The surface this binder covers on its target, a DUF3263 domain-containing protein, is mostly helical. One helical stretch offers charged side chains beside alanines and a leucine, another offers a glutamine among nonpolar neighbours, and a few loop residues add to the patch. The binder is a nanobody (VHH), numbered sequentially along its chain rather than by an antibody scheme.

Target sequence: MLGDLTERDRAILALEASWPRHGGAKEEIIRAQLGMSAARYYQLLGRLIESDTALEYDPMLVRRLRRIRDTRAAGRTARTPRFVG

Starting binder: QVQLVESGGALVQPGGSLRLSCAASGFTSSTYAMRWYRQAPGKEREWVAAILGTLGITTYEDSVKGRFTISRDDARNTVYLQMNSLKPEDTAVYYCAATEITDDGSWWEKDAPKHWGQGTQVTVSS

Folding the sequences together gives this model.
Amino acid sequence: MLGDLTERDRAILALEASWPRHGGAKEEIIRAQLGMSAARYYQLLGRLIESDTALEYDPMLVRRLRRIRDTRAAGRTARTPRFVG
Amino acid sequence: QVQLVESGGALVQPGGSLRLSCAASGFTSSTYAMRWYRQAPGKEREWVAAILGTLGITTYEDSVKGRFTISRDDARNTVYLQMNSLKPEDTAVYYCAATEITDDGSWWEKDAPKHWGQGTQVTVSS
Repeated sequence: MLGDLTERDRAILALEASWPRHGGAKEEIIRAQLGMSAARYYQLLGRLIESDTALEYDPMLVRRLRRIRDTRAAGRTARTPRFVG
Repeated sequence: QVQLVESGGALVQPGGSLRLSCAASGFTSSTYAMRWYRQAPGKEREWVAAILGTLGITTYEDSVKGRFTISRDDARNTVYLQMNSLKPEDTAVYYCAATEITDDGSWWEKDAPKHWGQGTQVTVSS
């Protein structure tokens, strides 16, 4: 809140910037390099990208991730009966 | 025996550059969390930057991001801190610290580093 990202927060952002594509290899990297599960990693990342301090720390990454979340949210709400497939 | 030896501290003018080295022995630094800390006179020691694990994930404290670069030479088992655009506020003793990365997450704790160098003095003054 007071502009104070933890070291763990910064490491999560740095890993995401370097390895944006999810997969089995990334899950192992998260465990081996950050000592946490992929589930915990993405839970923390999801909260981080809503933070103004994370936006200040890495604006391009956070804006990109927010766009991805907005696209996914739009996809969920756009589950209207209009189109097939 | 685990040892960390910092070197490269000097007196530099504002706007100058300096490269610190942290030579590690007794362990493989690329499998650890290698960190730089600094302590200014009358202040508490603060984290500056880290290079984490074999992939070399790097992180920085806000006031140094964009000016400092942490790096590693695996062949020499040595970690570096390249400091550019130095300011008087960067004046401090700089310490290298090492922590084993573990699955239980304890290495993120504030008190986690168990191995420390003796420090190298950086003074930024005109």

Every structure described here, and every gain, loss or neutral effect, is a computational estimate rather than a measurement.

At the start, the binder's R35 in CDR1 forms a salt bridge with target E7, and its framework residue D62 forms one with target R10. CDR2 rests against target L15, W19, I29 and Q33, while CDR3 reaches target L34. Each step makes substitutions in the binder's parent sequence, meaning the best design so far, and is judged against it.

We first evaluate I57S+W108E, which is predicted to hurt binding badly. In the parent sequence, binder I57 lies against target A14, L15 and Q33, and binder W108 covers target E7, R8, A11 and L34 while hydrogen bonding to the L34 backbone. The variant cannot be placed reliably on the target. Lost nonpolar surface and a new negative charge near target E7 are plausible causes, but the two substitutions cannot be separated.

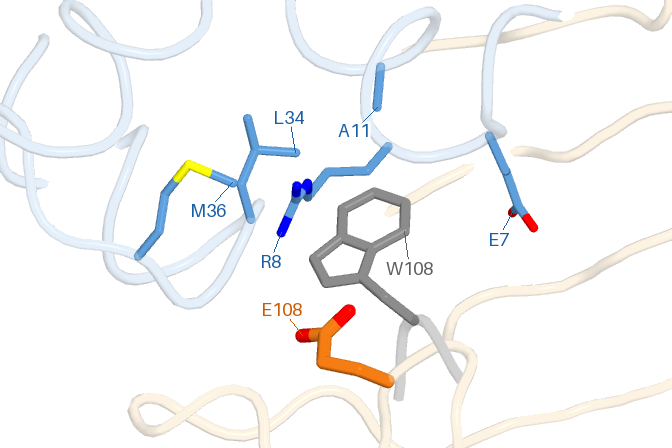
W108E laid onto the parent's pose, with the old side chain gray, the new one orange, and target E7, R8, A11 and L34 blue. These views use one predicted model apiece and draw its polar contacts as dashes; the text follows the consensus of the predictions, so the two can differ.

P113K likely makes the nanobody a tighter binder. Neither proline nor lysine at this CDR3 position keeps a consistent contact with the target. Elsewhere, binder D62 gains contact with target L2, and binder L55 no longer rests against target Q33. These shifts do not explain the gain, which may come from a change in loop conformation. P113K is carried forward.

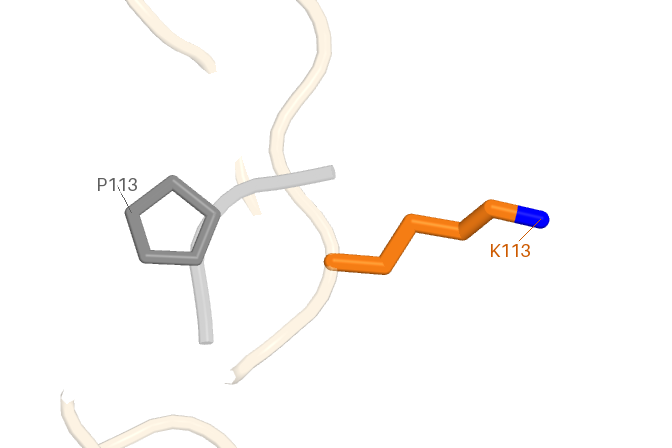
P113K, with no target residue near enough to be drawn.

In the presence of G105H, modelled binding appears diminished. The CDR3 glycine only grazes target G35, and the histidine only grazes target R8, while the two contact shifts of the previous step reverse. Glycine permits backbone angles that other residues disfavor, so the cost may lie in the shape of the loop. G105 stays.

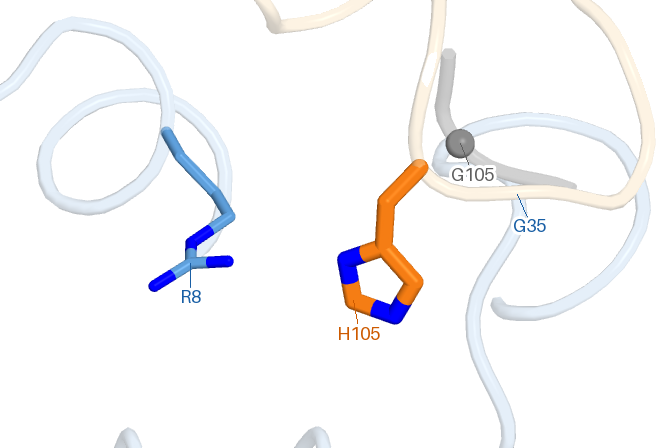
G105H beside target R8 and G35.

Next comes G53K, which is computed to hurt binding severely. Binder G53, in CDR2, has a marginal contact with target Q33, and lysine adds only an equally marginal one with target A32. The contacts do not account for so large a loss; perhaps the loop has little room here for a side chain. The parent sequence is kept.

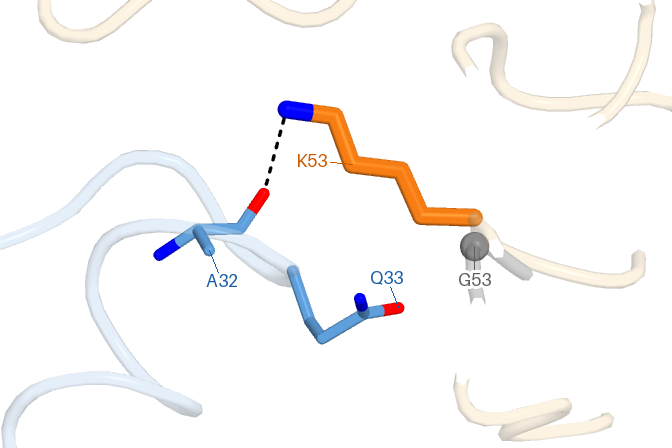
G53K beside target A32 and Q33.

T54H+L55K likely gives a looser binder. Binder T54 hydrogen bonds to target Q33, and histidine does so through both side chain and backbone. Lysine keeps the leucine's contacts with target W19 and I29 and reaches Q33, as binder I57 now does, while binder D62 leaves target L2. The pair is not kept, and it shows that added contacts need not improve a prediction.

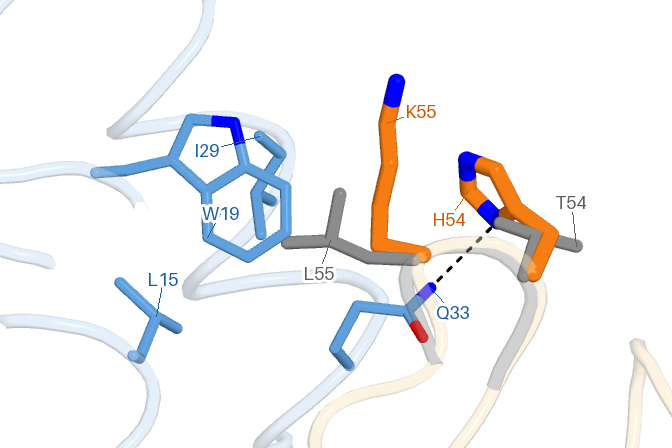
T54H+L55K with target L15, W19, I29 and Q33.

With T54V+I101W, predicted binding appears greatly diminished. Valine lacks the hydroxyl that lets binder T54 hydrogen bond to target Q33, and tryptophan adds bulk in CDR3 where binder I101 only brushes target A32 and Q33. No dependable binding arrangement emerges. Either lost polarity or crowding could be responsible, and both substitutions are dropped.

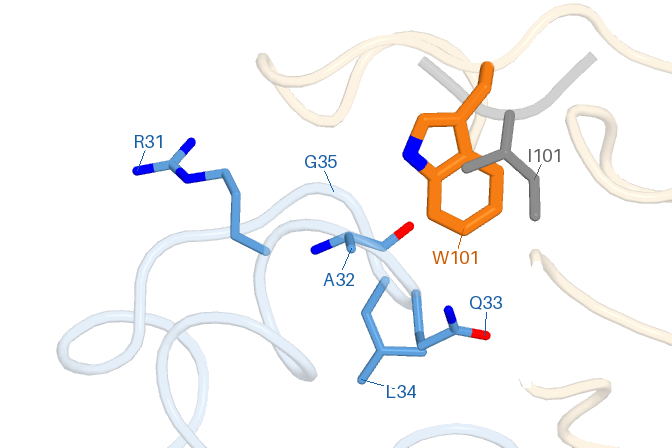
I101W near target R31, A32, Q33, L34 and G35.

Evaluated together, L55K+E109Q neither helps nor hurts computed binding. Binder K55 retains the contacts with target W19 and I29 and adds packing and a backbone hydrogen bond to Q33. Lysine's long hydrocarbon stem can plausibly stand in for leucine. Binder I57 again meets target Q33 and binder D62 loses target L2, while position 109 in CDR3 has no lasting contact in either form. The parent sequence is unchanged.

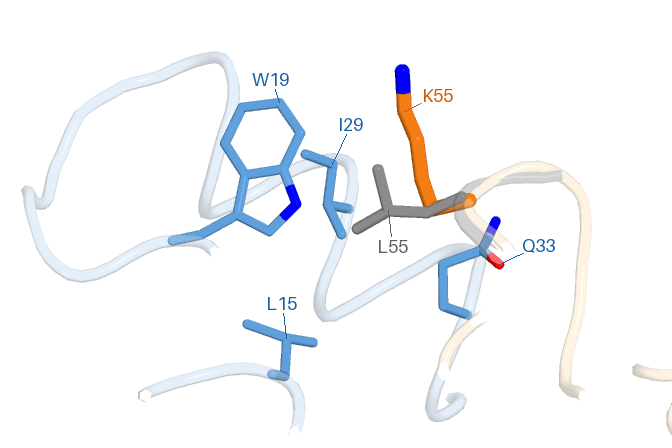
L55K with target L15, W19, I29 and Q33.

G53H+I57V is expected to make a far looser binder. Histidine puts a ring where binder G53 just reaches target Q33, and valine shortens the side chain that rests on target L15. The variant's position on the target is uncertain. The result agrees with G53K in suggesting that position 53 dislikes bulk, although the valine may contribute. Neither is kept.

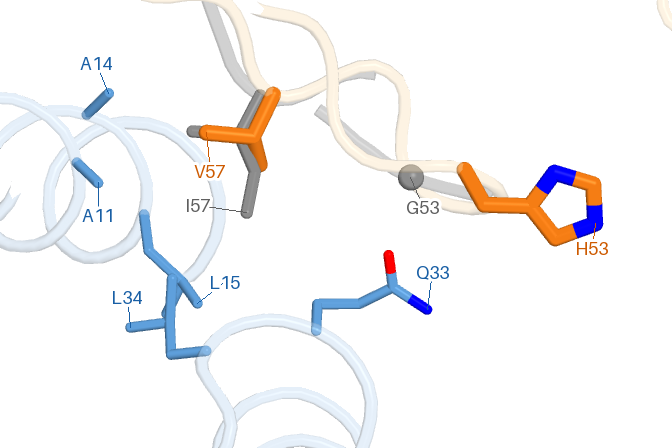
G53H+I57V with target A11, A14, L15, Q33 and L34.

In the presence of T54H+W107P, modelled binding appears enhanced. Binder position 54 now bonds to target Q33 through its backbone instead of its side chain, and position 107 trades a faint contact with target Q33 for one with L34. Binder G105 gains a backbone-to-backbone hydrogen bond with target G35, and binder L55 settles against target Q33. Binder Y60 loses a backbone hydrogen bond to target Y57, and binder D62 leaves target L2. Proline may stiffen CDR3 in a useful shape, though this step does not isolate it. Both substitutions join P113K in the parent sequence.

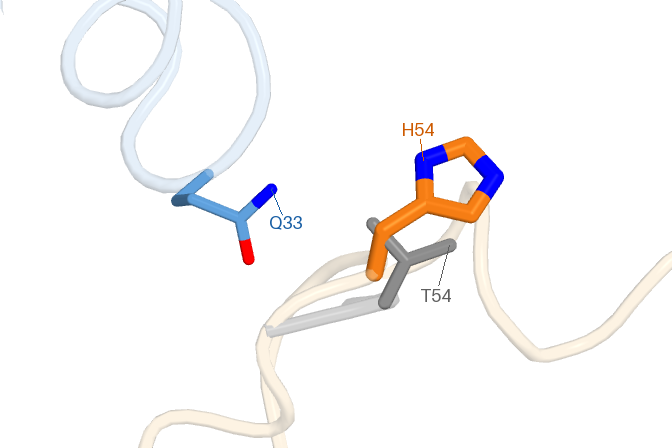
T54H beside target Q33.

L55K+E109Q is now evaluated on this new parent sequence, where it is predicted to help binding. Lysine preserves the leucine's contacts with target W19, I29 and Q33, including the backbone hydrogen bond, and binder I57 gains contact with Q33. Position 109 still makes no regular contact. Since this pair is neutral on the earlier background, its effect seems to depend on the surrounding loops. Both substitutions are carried forward, with the credit undivided.

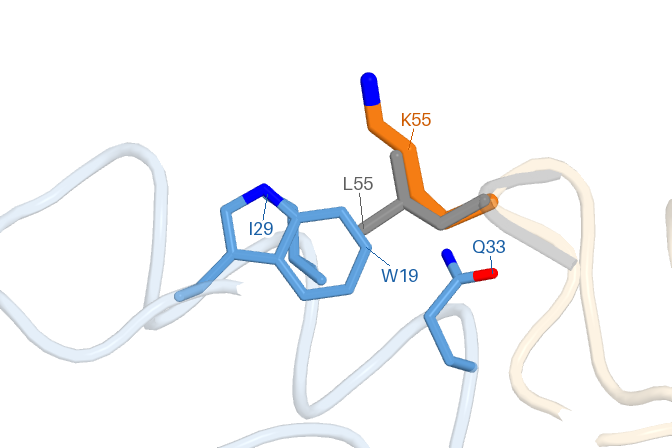
L55K with target W19, I29 and Q33.

S106T likely makes a much looser binder. Binder S106 has no persistent target contact, yet one added methyl group leaves the complex without a trustworthy arrangement. The contacts offer no explanation. A branched side chain just before binder P107 may distort CDR3, and serine stays.

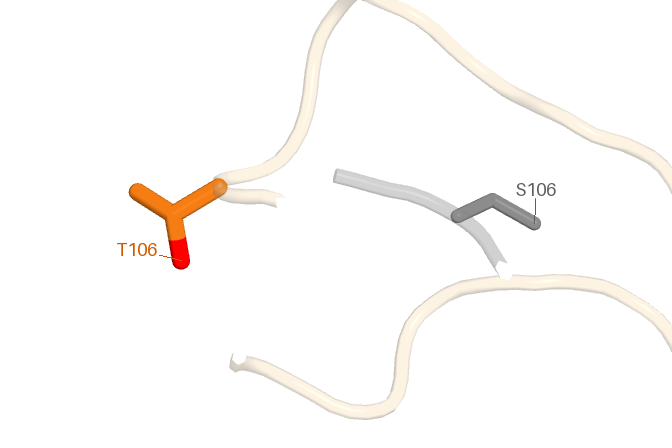
S106T laid onto the parent's pose, with no target residue near enough to be drawn.

With H54F, computed binding appears diminished. Phenylalanine keeps the backbone hydrogen bond to target Q33 but cannot make the histidine's side-chain bond. That bond need not be the cause, because a large, wholly nonpolar group may simply be a poor neighbour for the glutamine's amide. H54 is retained.

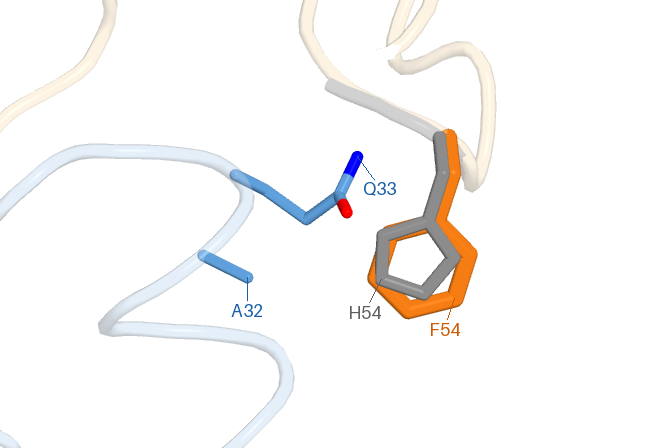
H54F beside target A32 and Q33.

We then evaluate T102N, which is predicted to hurt binding greatly. Binder T102 only skims target G35, but with asparagine the binder has no well-defined placement. So slight a contact does not explain the loss, and the threonine may instead support the fold of CDR3. It stays in the parent sequence.

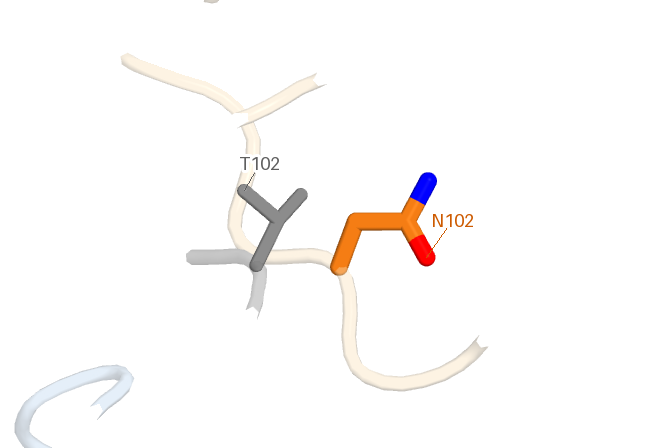
T102N laid onto the parent's pose, with no target residue close enough to show.

H54L+W108D likely yields a far looser binder. Leucine removes a polar side chain from beside target Q33. Aspartate removes the ring that spans target E7, R8 and A11 and hydrogen bonds to the L34 backbone, and it may also repel E7. The variant cannot be positioned with confidence, and both substitutions are discarded without our knowing each one's share.

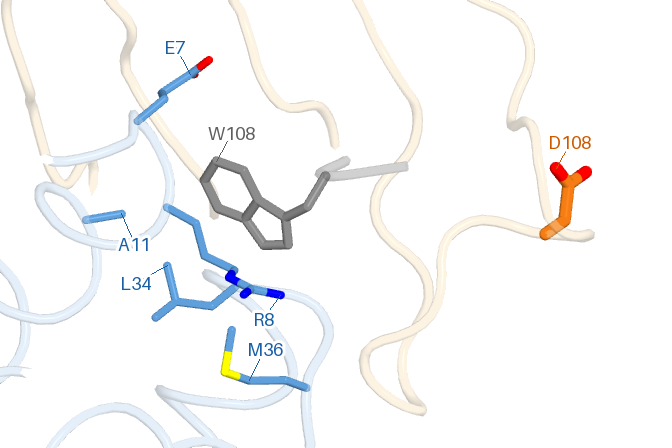
W108D laid onto the parent's pose, with target E7, R8, A11 and L34.

In the presence of H54I+K55F, predicted binding appears diminished. Both positions keep their backbone hydrogen bonds to target Q33, but isoleucine offers no polar side chain and phenylalanine loses the contact with target W19. A new hydrogen bond from binder K65 to the backbone of target Y57 apparently does not compensate. This more hydrophobic CDR2 is not adopted.

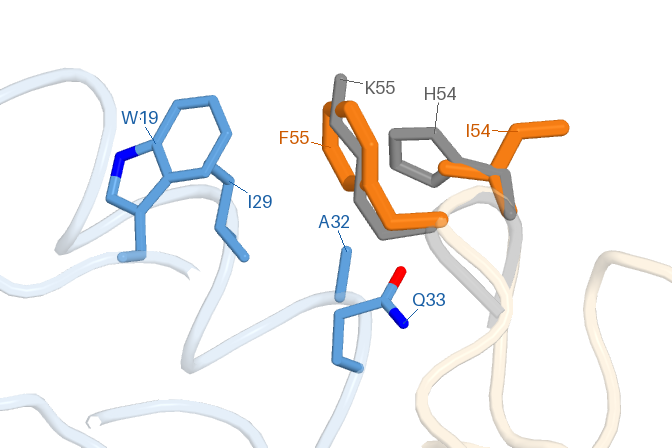
H54I+K55F with target W19, I29, A32 and Q33.

The reversion H54T neither helps nor hurts modelled binding. Threonine keeps the backbone hydrogen bond to target Q33 and loses the side-chain one, just as phenylalanine does. That second bond therefore looks dispensable, and polarity better explains which residues suit position 54. The result also hints that W107P drives the gain from T54H+W107P, though the background differs. The parent sequence keeps H54.

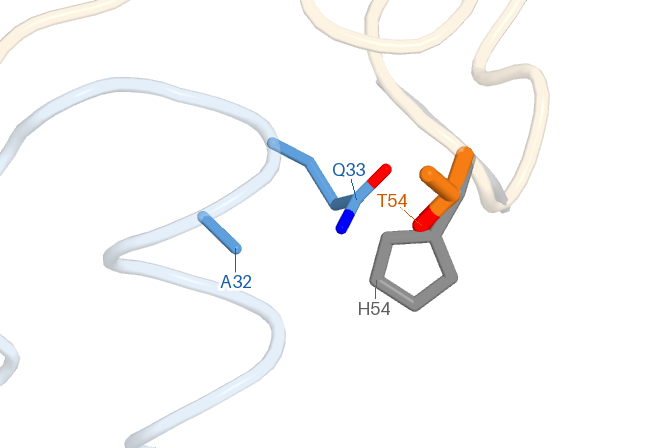
H54T beside target A32 and Q33.

R35L+P107L is expected to give a much looser binder. Leucine cannot replace the salt bridge from binder R35 to target E7, and at position 107, which lightly contacts target L34, it lifts proline's restraint on the backbone. No reliable complex results. Either change could be responsible, and neither is kept.

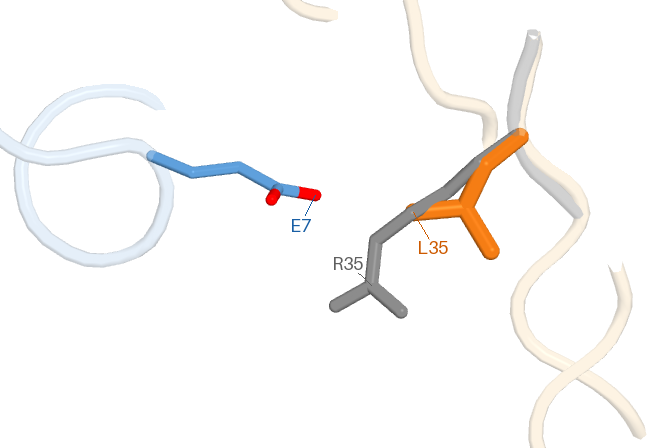
R35L laid onto the parent's pose, beside target E7.

With W108L, computed binding appears sharply diminished. The parent's tryptophan lies across target E7, R8 and A11 and hydrogen bonds to the L34 backbone, whereas the leucine variant finds no convincing placement. This single substitution isolates position 108 and suggests that nonpolar character is not enough: the site seems to need the broad indole ring, its NH donor, or both. W108 stays.

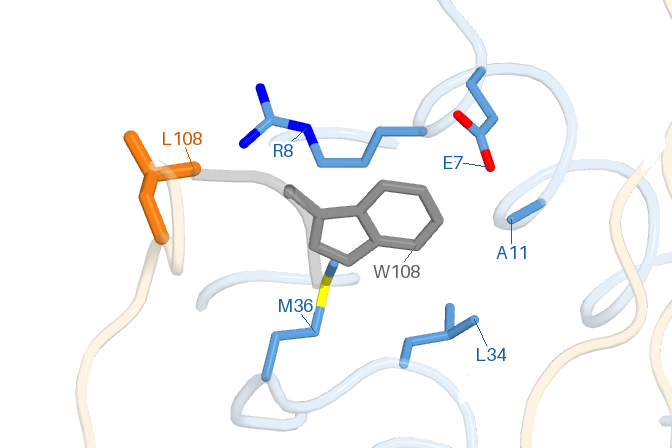
W108L laid onto the parent's pose, with target E7, R8, A11 and L34.

The best design overall carries T54H+L55K+W107P+E109Q+P113K. It is predicted to bind far better than the starting design, and its interface is modelled with confidence.

Final binder: QVQLVESGGALVQPGGSLRLSCAASGFTSSTYAMRWYRQAPGKEREWVAAILGHKGITTYEDSVKGRFTISRDDARNTVYLQMNSLKPEDTAVYYCAATEITDDGSPWQKDAKKHWGQGTQVTVSS

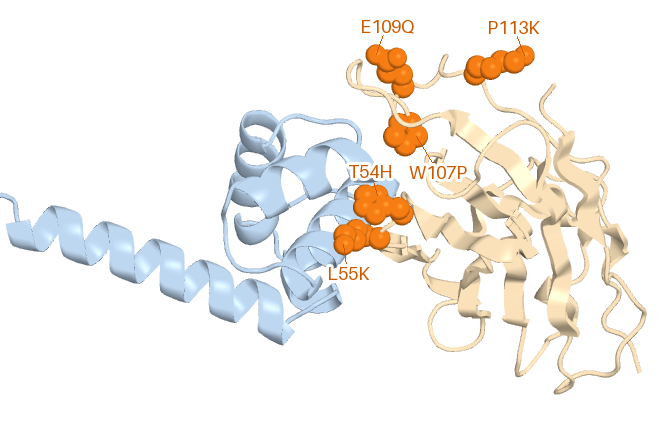
The whole final complex, with the target pale blue, the binder pale orange, and the side chains that differ from the start as orange spheres.

Against the target's charged helix, the predictions favor tryptophan at binder position 108, where even leucine is very costly. They also favor keeping complementary charges, with binder R35 facing target E7 and binder D62 facing target R10, supported by packing from binder W47 and T59. On the other helical stretch, binder D103 pairs with target R31. These charge and packing preferences are read mainly from the modelled structure, since of these residues only R35 is substituted, and never alone.

Around target Q33, the favored CDR2 offers backbone hydrogen bonds from positions 54 and 55. Binder position 54 does best with a polar residue, histidine or threonine. Position 55 suits an aliphatic stretch that reaches target W19 and I29, supplied by lysine in the best design, and position 57 keeps isoleucine against target L15, though its replacements are tested only in pairs.

The predictions argue against bulk at binder G53 and G105, nonpolar side chains at position 54, and even the modest changes T102N and S106T. They favor a CDR3 with K113, along with P107 and Q109, which each arrive with a partner substitution. These CDR3 residues have little direct contact with the target, so this surface seems to reward the shape of the loop as well as the side chains it presents.